Sequential redesign of a nanobody against a DUF1257 domain-containing protein

The target is a DUF1257 domain-containing protein from an unclassified Synechococcus, and the starting binder is a nanobody; each chain is numbered sequentially from its first residue.

Target sequence: MFDKAGIQTVSHLSILPTALTDLDRLASVLVAQGYRVEREGRLIGFAGESLRFDLKATSCAGIHFAWRRSASGPQLELIADLERQGASDTYQPRLQRILRLYALSQALDEVEASPALKDVCAC

Starting nanobody sequence: EVQLVESGGGLVQAGGSLRLFCAASGFTSSDYDIAWLRQAPGKRREWVALITSDDIKFYADSVKDRFTISRDNAKNTVSLQMNSLKPEDTAIYFCARFEGLTASLWGQGTQVTVSS

Modelled complex:
Amino acid sequence: MFDKAGIQTVSHLSILPTALTDLDRLASVLVAQGYRVEREGRLIGFAGESLRFDLKATSCAGIHFAWRRSASGPQLELIADLERQGASDTYQPRLQRILRLYALSQALDEVEASPALKDVCAC
Amino acid sequence: EVQLVESGGGLVQAGGSLRLFCAASGFTSSDYDIAWLRQAPGKRREWVALITSDDIKFYADSVKDRFTISRDNAKNTVSLQMNSLKPEDTAIYFCARFEGLTASLWGQGTQVTVSS
């Protein structure tokens, strides 16, 4: 968030709940999309705040995403670096693409054989 | 008529290469996510490779760096280049069209047999 003088005001790291539960699947999806992936570290915000992450992804353009396991359940939390939100119109589209491929990867593991495959391709 | 038809299967020696083709009819393949899957004798069907409508390519660990999925929009086909084939790659290979998270259309399959 910028102040009245246009000086960039440092924002805190935001912790956002997600429906994701599988770090290894998420890492695979990120690698497939060209992200450099790092496990277990700390994300440092502009104000010096520090949050532990279990997985961080960085694009070659410098946009990054980080996740950690929730303390209260199996779900992952997104650690959002808000100082980049106003400057990047690719943040949300990239996040949506990551989530879509994660969901599709999960669906691929659950594909069941069609009854038609036991019988020669019947109409 | 809306269909997918696989071709290119056959018998090949271990270490060899084979290229499979998935021809789409009645719809534009680039509007959909297209996956290759395979089923070996006595095993459950497993996915092999995926190409999304925006050209993201994703591979199962067992075939990564050996198989390459690609799309030819002019021919309305998706192909699977299979290199360094192993006997464990022996299976019937299917292509499937995904709508969202659901496989909405399947091909008939093409047999690939890798001999040692």

All structures and binding outcomes described here are computed, not measured, and any of them could be wrong.

The first mutant carries L101M, in the third complementarity-determining loop (CDR3), and is predicted to bind more weakly than the starting design, which therefore remains the template. In the template, binder Leu101 lies against target Ala103, Leu104 and Ala107, a wholly nonpolar patch. Methionine is also nonpolar, so loss of hydrophobic character cannot be the explanation. The model does not place Met101 reliably, and its new contacts cannot be read. One possibility is that the longer, more flexible side chain fills the patch less well than the compact leucine.

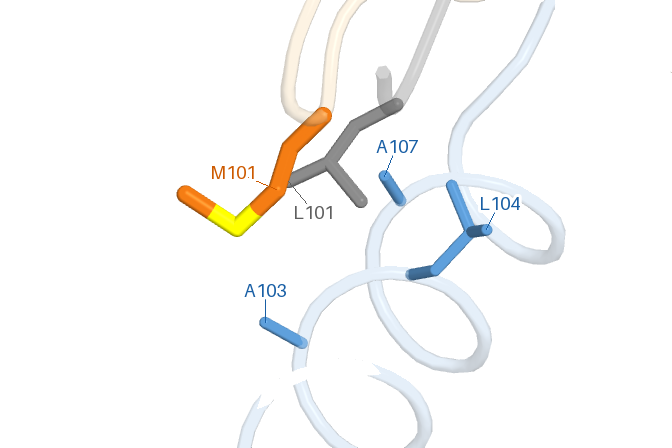
Close-up of L101M, with the old side chain in gray, the new one in orange and target residues Ala103, Leu104 and Ala107 in blue. The close-ups each come from a single predicted structure, whose polar contacts are dashed; the description keeps to bonds found in a majority of the models.

The next mutant combines D33P + F98M, and the pair is expected to hurt binding severely; the starting design stays as the template. Asp33, in CDR1, forms a salt bridge with target Arg100 and also lies against target Leu104. Phe98, in CDR3, covers target Leu104, Leu108 and Val111. Proline has no charge to offer Arg100, and methionine has no aromatic ring, so both changes plausibly contribute. Neither new side chain is placed dependably, and the two effects cannot be separated here.

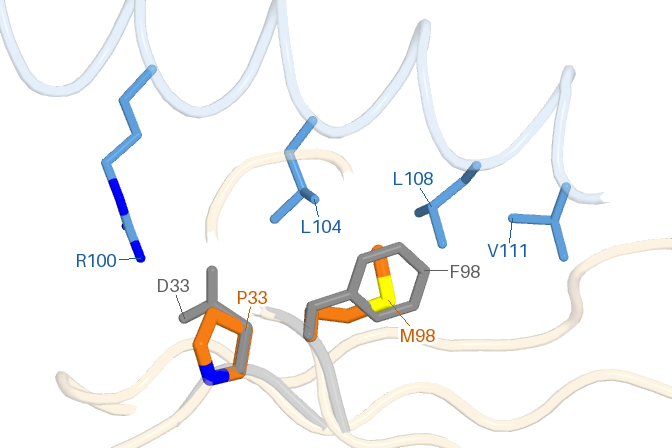
Close-up of D33P and F98M, with the mutant laid onto the earlier design's pose and target residues Arg100, Leu104, Leu108 and Val111 shown.

D33R + G100F is also predicted to bind far more weakly, and the template is unchanged. The first mutation replaces the acid that pairs with target Arg100 by a base, so attraction probably gives way to repulsion between like charges. The second puts a large aromatic side chain in CDR3 where Gly100 makes only slight contact with target Leu104. The mutant has no trustworthy modelled interface, so the share of the loss due to each mutation remains open.

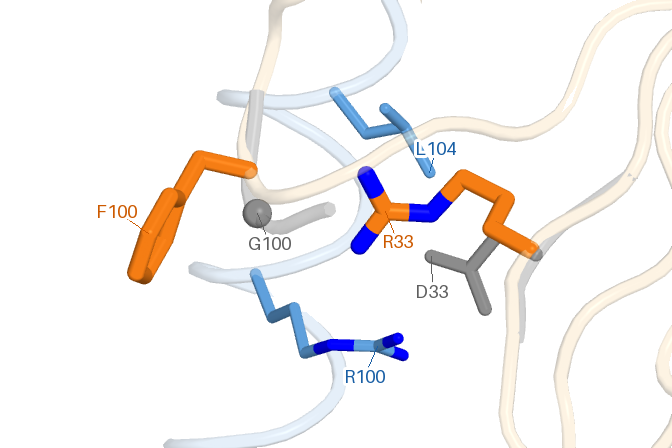
Close-up of D33R and G100F, with the mutant laid onto the earlier design's pose and target residues Arg100 and Leu104 shown.

D54E, in CDR2, leaves predicted binding essentially unchanged, and the starting design is kept. Asp54 forms a salt bridge with target Arg97. Glutamate preserves the negative charge on a side chain one carbon longer, and in the model it pairs with both Arg97 and Arg100. The added ionic contact brings no predicted gain. The likely reading is that this part of the target, with two arginines close together, accepts either acid.

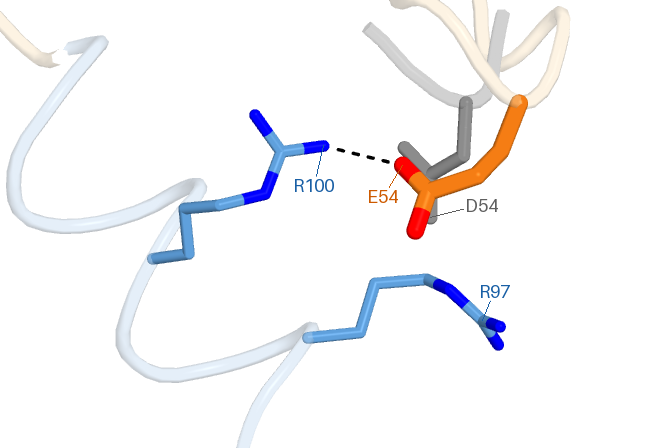
Close-up of D54E, with target residues Arg97 and Arg100 shown.

A35I + K57E is expected to weaken binding greatly, so the template does not change. Ala35, at the end of CDR1, lightly contacts target Leu108, while Lys57, in CDR2, lightly contacts target Ala32. Both are peripheral contributors, which makes the size of the predicted loss notable. The bulk of isoleucine may be poorly tolerated at position 35, but the modelled contacts cannot confirm this: neither new residue has a reliable position, and the charge reversal at position 57 is made at the same time.

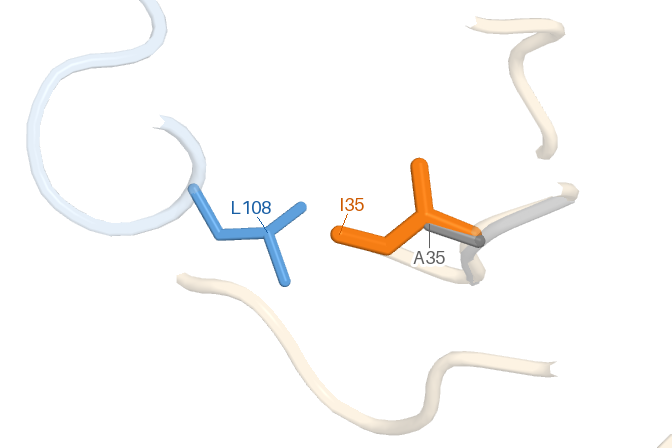
Close-up of A35I, with the mutant laid onto the earlier design's pose and target residue Leu108 shown.

F98L, tested alone, is predicted to bind far more weakly, and the starting design remains the template. Phe98 spans target Leu104, Leu108 and Val111. Leucine is also hydrophobic but smaller, and it lacks the flat aromatic ring. The large predicted loss suggests that a nonpolar side chain is not enough at this position and that aromatic surface matters. The model gives no secure location for Leu98, so the contacts themselves neither support nor contradict this inference.

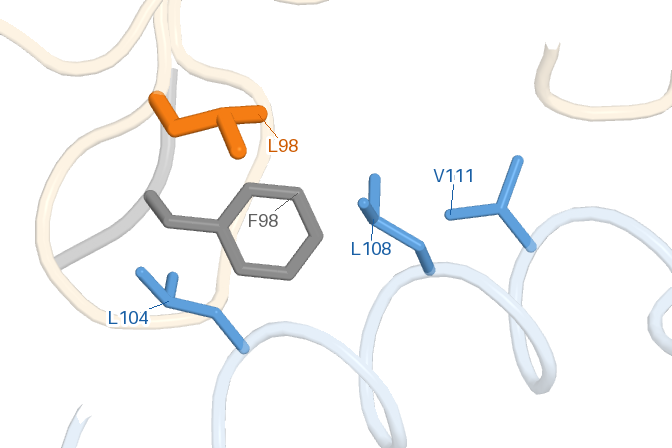
Close-up of F98L, with target residues Leu104, Leu108 and Val111 shown.

K57F + L101W is likewise predicted to be much the weaker binder, and it is not carried forward. Phenylalanine replaces a charged CDR2 residue that makes only minor contact with target Ala32. Tryptophan replaces the CDR3 leucine that rests on target Ala103, Leu104 and Ala107. The indole is considerably larger than leucine and may not fit the space that Leu101 occupies. Since the two mutations are made together and neither side chain is placed with confidence, that explanation is tentative.

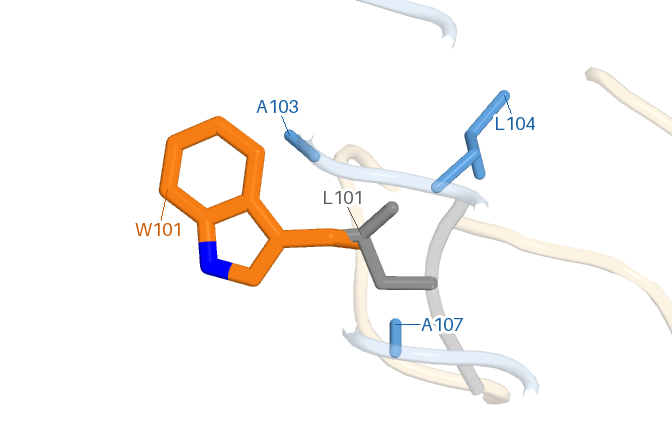
Close-up of L101W, with target residues Ala103, Leu104 and Ala107 shown.

F98W is predicted to bind more tightly than the starting design and becomes the new template. The tryptophan keeps all three contacts made by Phe98, with target Leu104, Leu108 and Val111, and adds one with target Ala107. The larger aromatic surface probably covers more of this nonpolar stretch. As a single mutation, it can be credited with the predicted gain, and it fits the earlier loss with leucine at the same position.

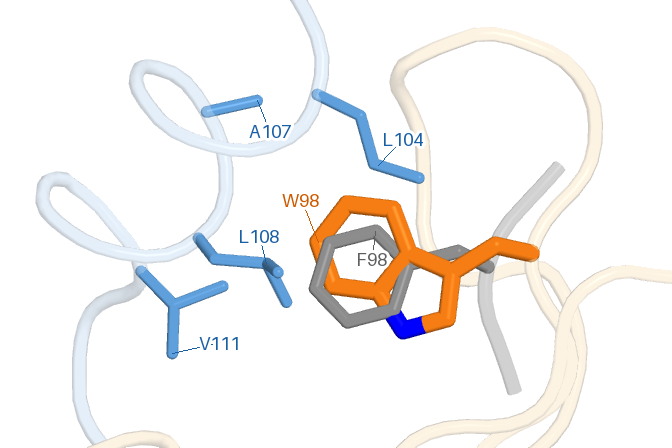
Close-up of F98W, with target residues Leu104, Ala107, Leu108 and Val111 shown.

D55G + F58L, both in CDR2, is expected to help, and this mutant replaces the template. The contacts do not show why. Asp55 has no lasting contact with the target, and neither does Gly55. Phe58 lies against target Ser28, Val29, Ala32 and Ser105, whereas Leu58 makes only slight contact with Ala32 and Leu108. The binder also shifts on the target, and Asp33 loses its contact with target Leu104 while keeping its salt bridge with Arg100. The predicted gain therefore belongs to the pair and cannot be assigned to either mutation.

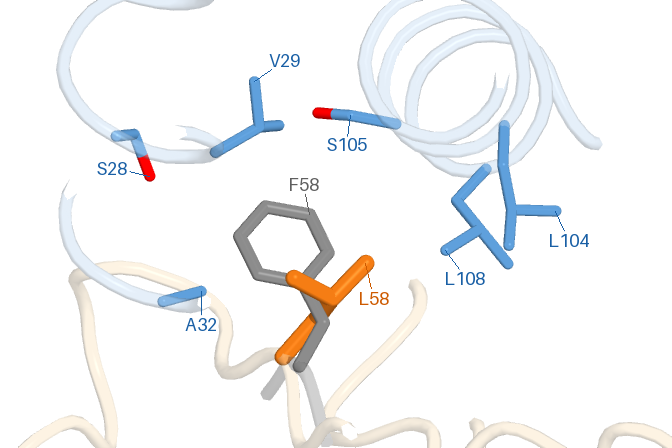
Close-up of F58L, with target residues Ser28, Val29, Ala32, Leu104, Ser105 and Leu108 shown.

D54E + A103P is predicted to bind more tightly again and is carried forward as the template. Glu54 now forms its salt bridge with target Arg100, where Asp54 used Arg97. Ala103, in CDR3, makes a marginal contact with target Leu117, and Pro103 makes no steady one. The pose shifts once more, and framework Trp106 loses its contact with target Val111. D54E alone made almost no predicted difference in the starting design, so A103P, the changed surroundings or the combination may matter. The contacts do not decide between them.

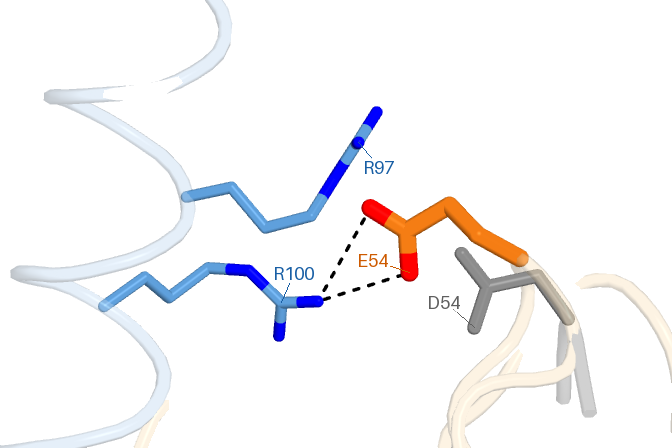
Close-up of D54E in the updated template, with target residues Arg97 and Arg100 shown.

L58F + W98F restores the starting residues at two positions and is predicted to bind far more weakly; the template stands. Phe58 gains clear contacts with target Val29, Ala32 and Leu101, so a count of contacts at that position would suggest the opposite result. Phe98 keeps target Leu104, Leu108 and Val111 but gives up Ala107. The smaller aromatic surface at position 98 is a plausible part of the loss, in line with the gain from F98W, though L58F may also contribute.

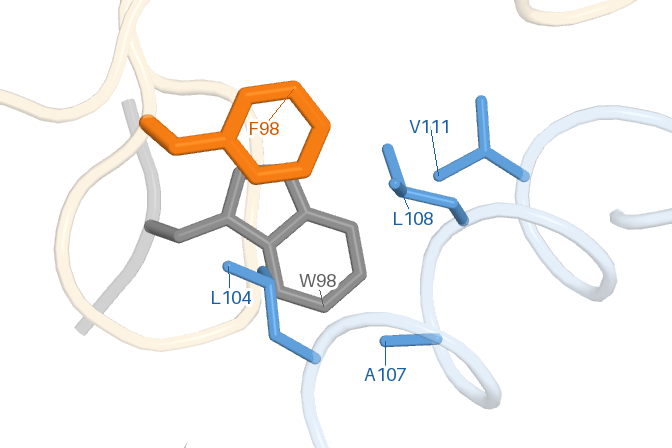
Close-up of W98F, with target residues Leu104, Ala107, Leu108 and Val111 shown.

L50F + L101N is also expected to hurt binding badly, leaving the template as it was. Phe50, in CDR2, touches the same target residues as Leu50 did, Leu104 and Leu108. The visible change is in CDR3: Asn101 retains target Ala107 but loses Ala103 and Leu104. A polar amide is a poor match for this nonpolar patch, which probably accounts for some of the loss. The larger ring at position 50 cannot be excluded as a second cause.

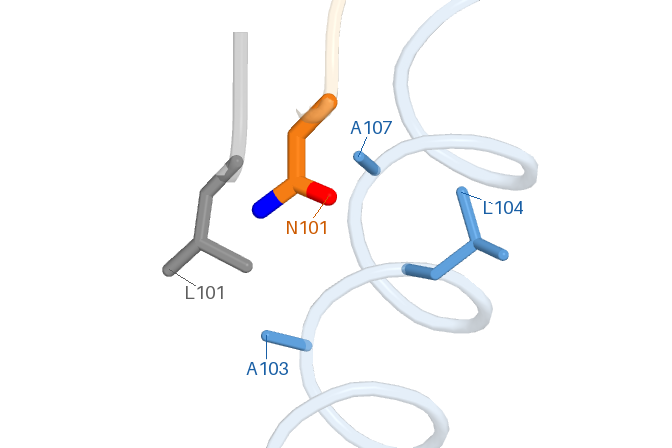
Close-up of L101N, with target residues Ala103, Leu104 and Ala107 shown.

I56N, in CDR2, is predicted to bind more weakly, and the template is retained. Ile56 lies against target Ala32, Gln33, Arg97 and Leu101; Asn56 keeps only Arg97 and Leu101. There is some compensation nearby, as the backbone of binder Lys57 gains a hydrogen bond to target Gln33 and Leu58 gains contacts with target Leu101 and Ser105. Trp98, however, loses target Leu104. The likely cost is the exchange of a hydrophobic side chain for a smaller, polar one.

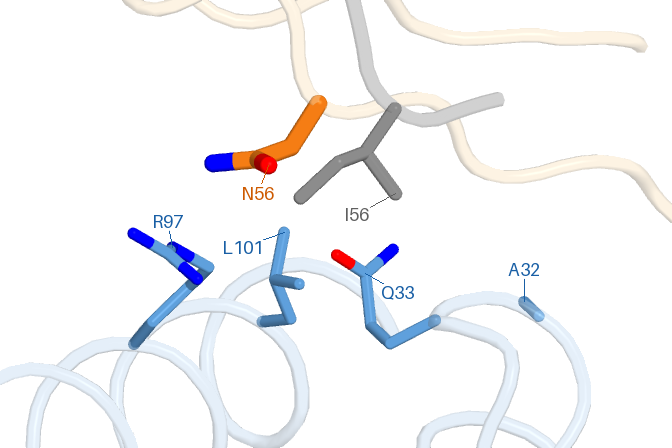
Close-up of I56N, with target residues Ala32, Gln33, Arg97 and Leu101 shown.

T52L + L58I produces a large predicted loss of affinity, and the template is not replaced. Leu52, in CDR2, makes firm contact with target Arg100, Leu101 and Leu104, where Thr52 made only slight contact with the first two. Ile58 has no steady contact at all. The binder also moves, and Ile56 loses target Gln33 while Trp98 loses target Leu104. A plausible reading is that the bulkier residue at position 52 gains its own contacts at the expense of better ones elsewhere, although L58I may share the blame.

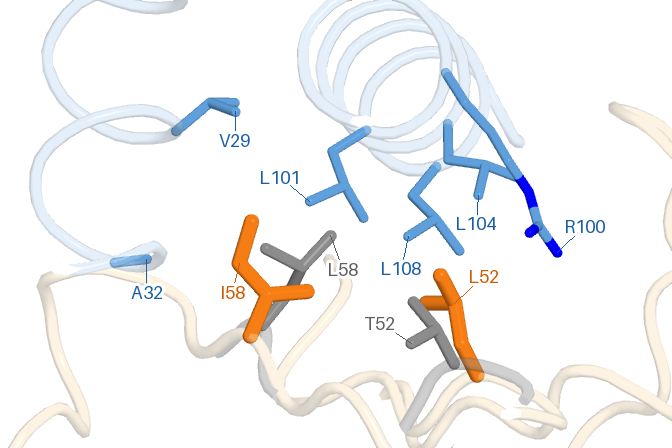
Close-up of T52L and L58I, with target residues Val29, Ala32, Arg100, Leu101, Leu104 and Leu108 shown.

I56G + L58K is predicted to be far weaker than the template, which is kept. Glycine removes the whole side chain that covers target Ala32, Gln33, Arg97 and Leu101. Lysine puts a positive charge where Leu58 lightly touches target Ala32 and Leu108. The loss of hydrophobic surface at position 56 agrees with the weaker result for I56N, but the two mutations are not separated and the model offers no dependable contacts for either.

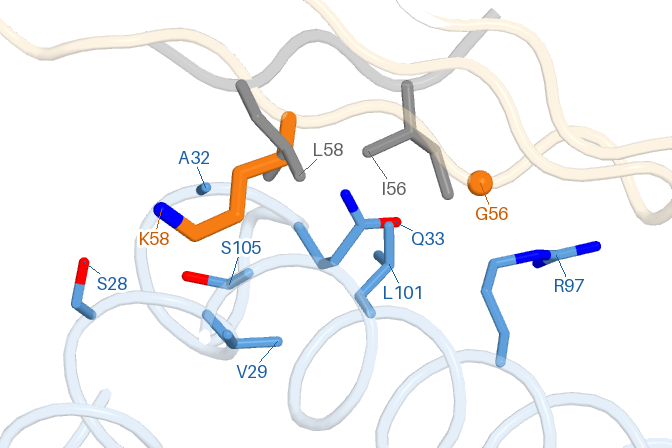
Close-up of I56G and L58K, with target residues Ser28, Val29, Ala32, Gln33, Arg97, Leu101 and Ser105 shown.

L50V leaves predicted binding about level with the template, so the template is not updated. Val50 still reaches target Leu104 and Leu108, as Leu50 does. Around it, Leu58 gains a contact with target Val29 and Ile56 loses one with target Arg97. Valine is slightly smaller but equally nonpolar, which probably explains why the exchange is tolerated.

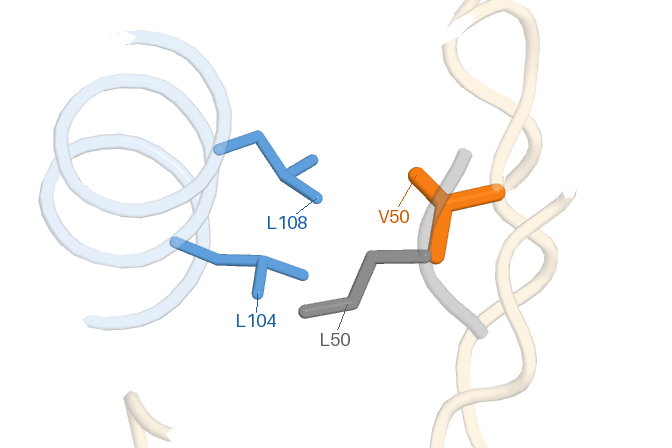
Close-up of L50V, with target residues Leu104 and Leu108 shown.

E54D + W98F is predicted to bind more weakly, and the template again stays. Asp54 returns its salt bridge to target Arg97 from Arg100, so the charge pairing survives in another form. Phe98 loses target Ala107, and Ile56 loses Arg97, while framework Trp106 regains target Val111. The smaller ring at position 98 is the more likely source of the loss, given the result of F98W alone, but the contribution of E54D is not isolated.

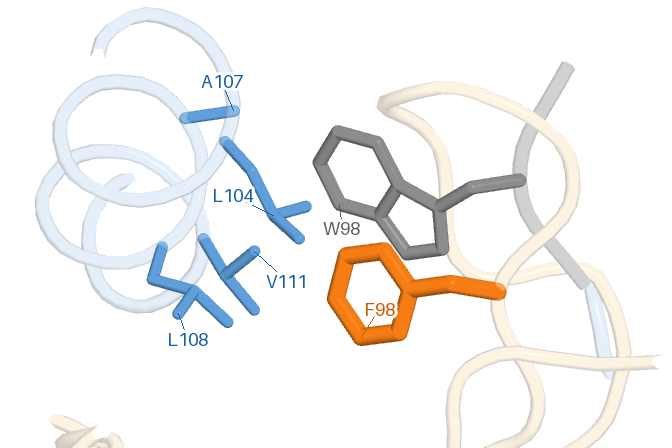
Close-up of W98F in the updated template, with target residues Leu104, Ala107, Leu108 and Val111 shown.

The best design overall is thus the mutant reached with D54E + A103P. It carries F98W, D55G, F58L, D54E and A103P relative to the starting nanobody and is predicted to bind far more tightly, with moderate confidence in its modelled interface.

Best design sequence: EVQLVESGGGLVQAGGSLRLFCAASGFTSSDYDIAWLRQAPGKRREWVALITSEGIKLYADSVKDRFTISRDNAKNTVSLQMNSLKPEDTAIYFCARWEGLTPSLWGQGTQVTVSS

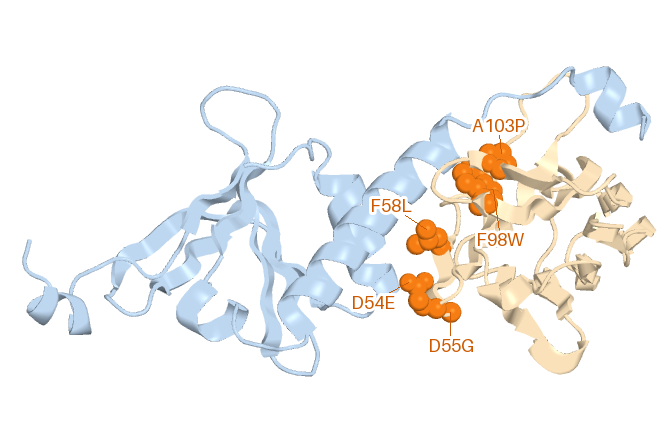
The whole final complex, with the target in pale blue, the binder in pale orange and the side chains that differ from the start as orange spheres.

Taken together, the predictions favor a binder that covers the nonpolar surface of target Leu104, Ala107, Leu108 and Val111 and places acids near target Arg97 and Arg100. Position 98 carries much of the first task and calls for a large aromatic side chain: tryptophan is preferred to phenylalanine, and leucine fares badly. Position 101 favors leucine. Methionine alone is predicted to be worse, and tryptophan and asparagine appear only in losing pairs. Position 50 accepts leucine or valine, while phenylalanine is untested on its own.

For the arginines, an acid at position 54 suits the site, and aspartate and glutamate seem to serve about equally; no uncharged residue is tried there. Aspartate at position 33 keeps a salt bridge with target Arg100 in the final model; its replacement by proline or arginine accompanies large predicted losses, though always beside a second mutation. Position 56 favors isoleucine over asparagine, and probably over glycine. Leucine at position 58 belongs to the best design, but no mutation there is tested alone, so its own value is uncertain. The same caution applies to Gly55 and Pro103.

The framework also contributes in the final model, through Leu37 on target Val111, Trp47 on target Leu108 with a hydrogen bond to Asp109, and a salt bridge between Arg44 and target Glu112. None of these residues is varied, so keeping them is prudent rather than proven. What the predictions advise against is a polar side chain on the nonpolar surface, the loss of the large aromatic at position 98 and, on evidence from paired mutations only, a positive charge facing the arginines or added bulk at positions 35, 52 or 100. New contacts alone are a poor guide: L58F and T52L both gain them within mutants that are predicted to bind far more weakly.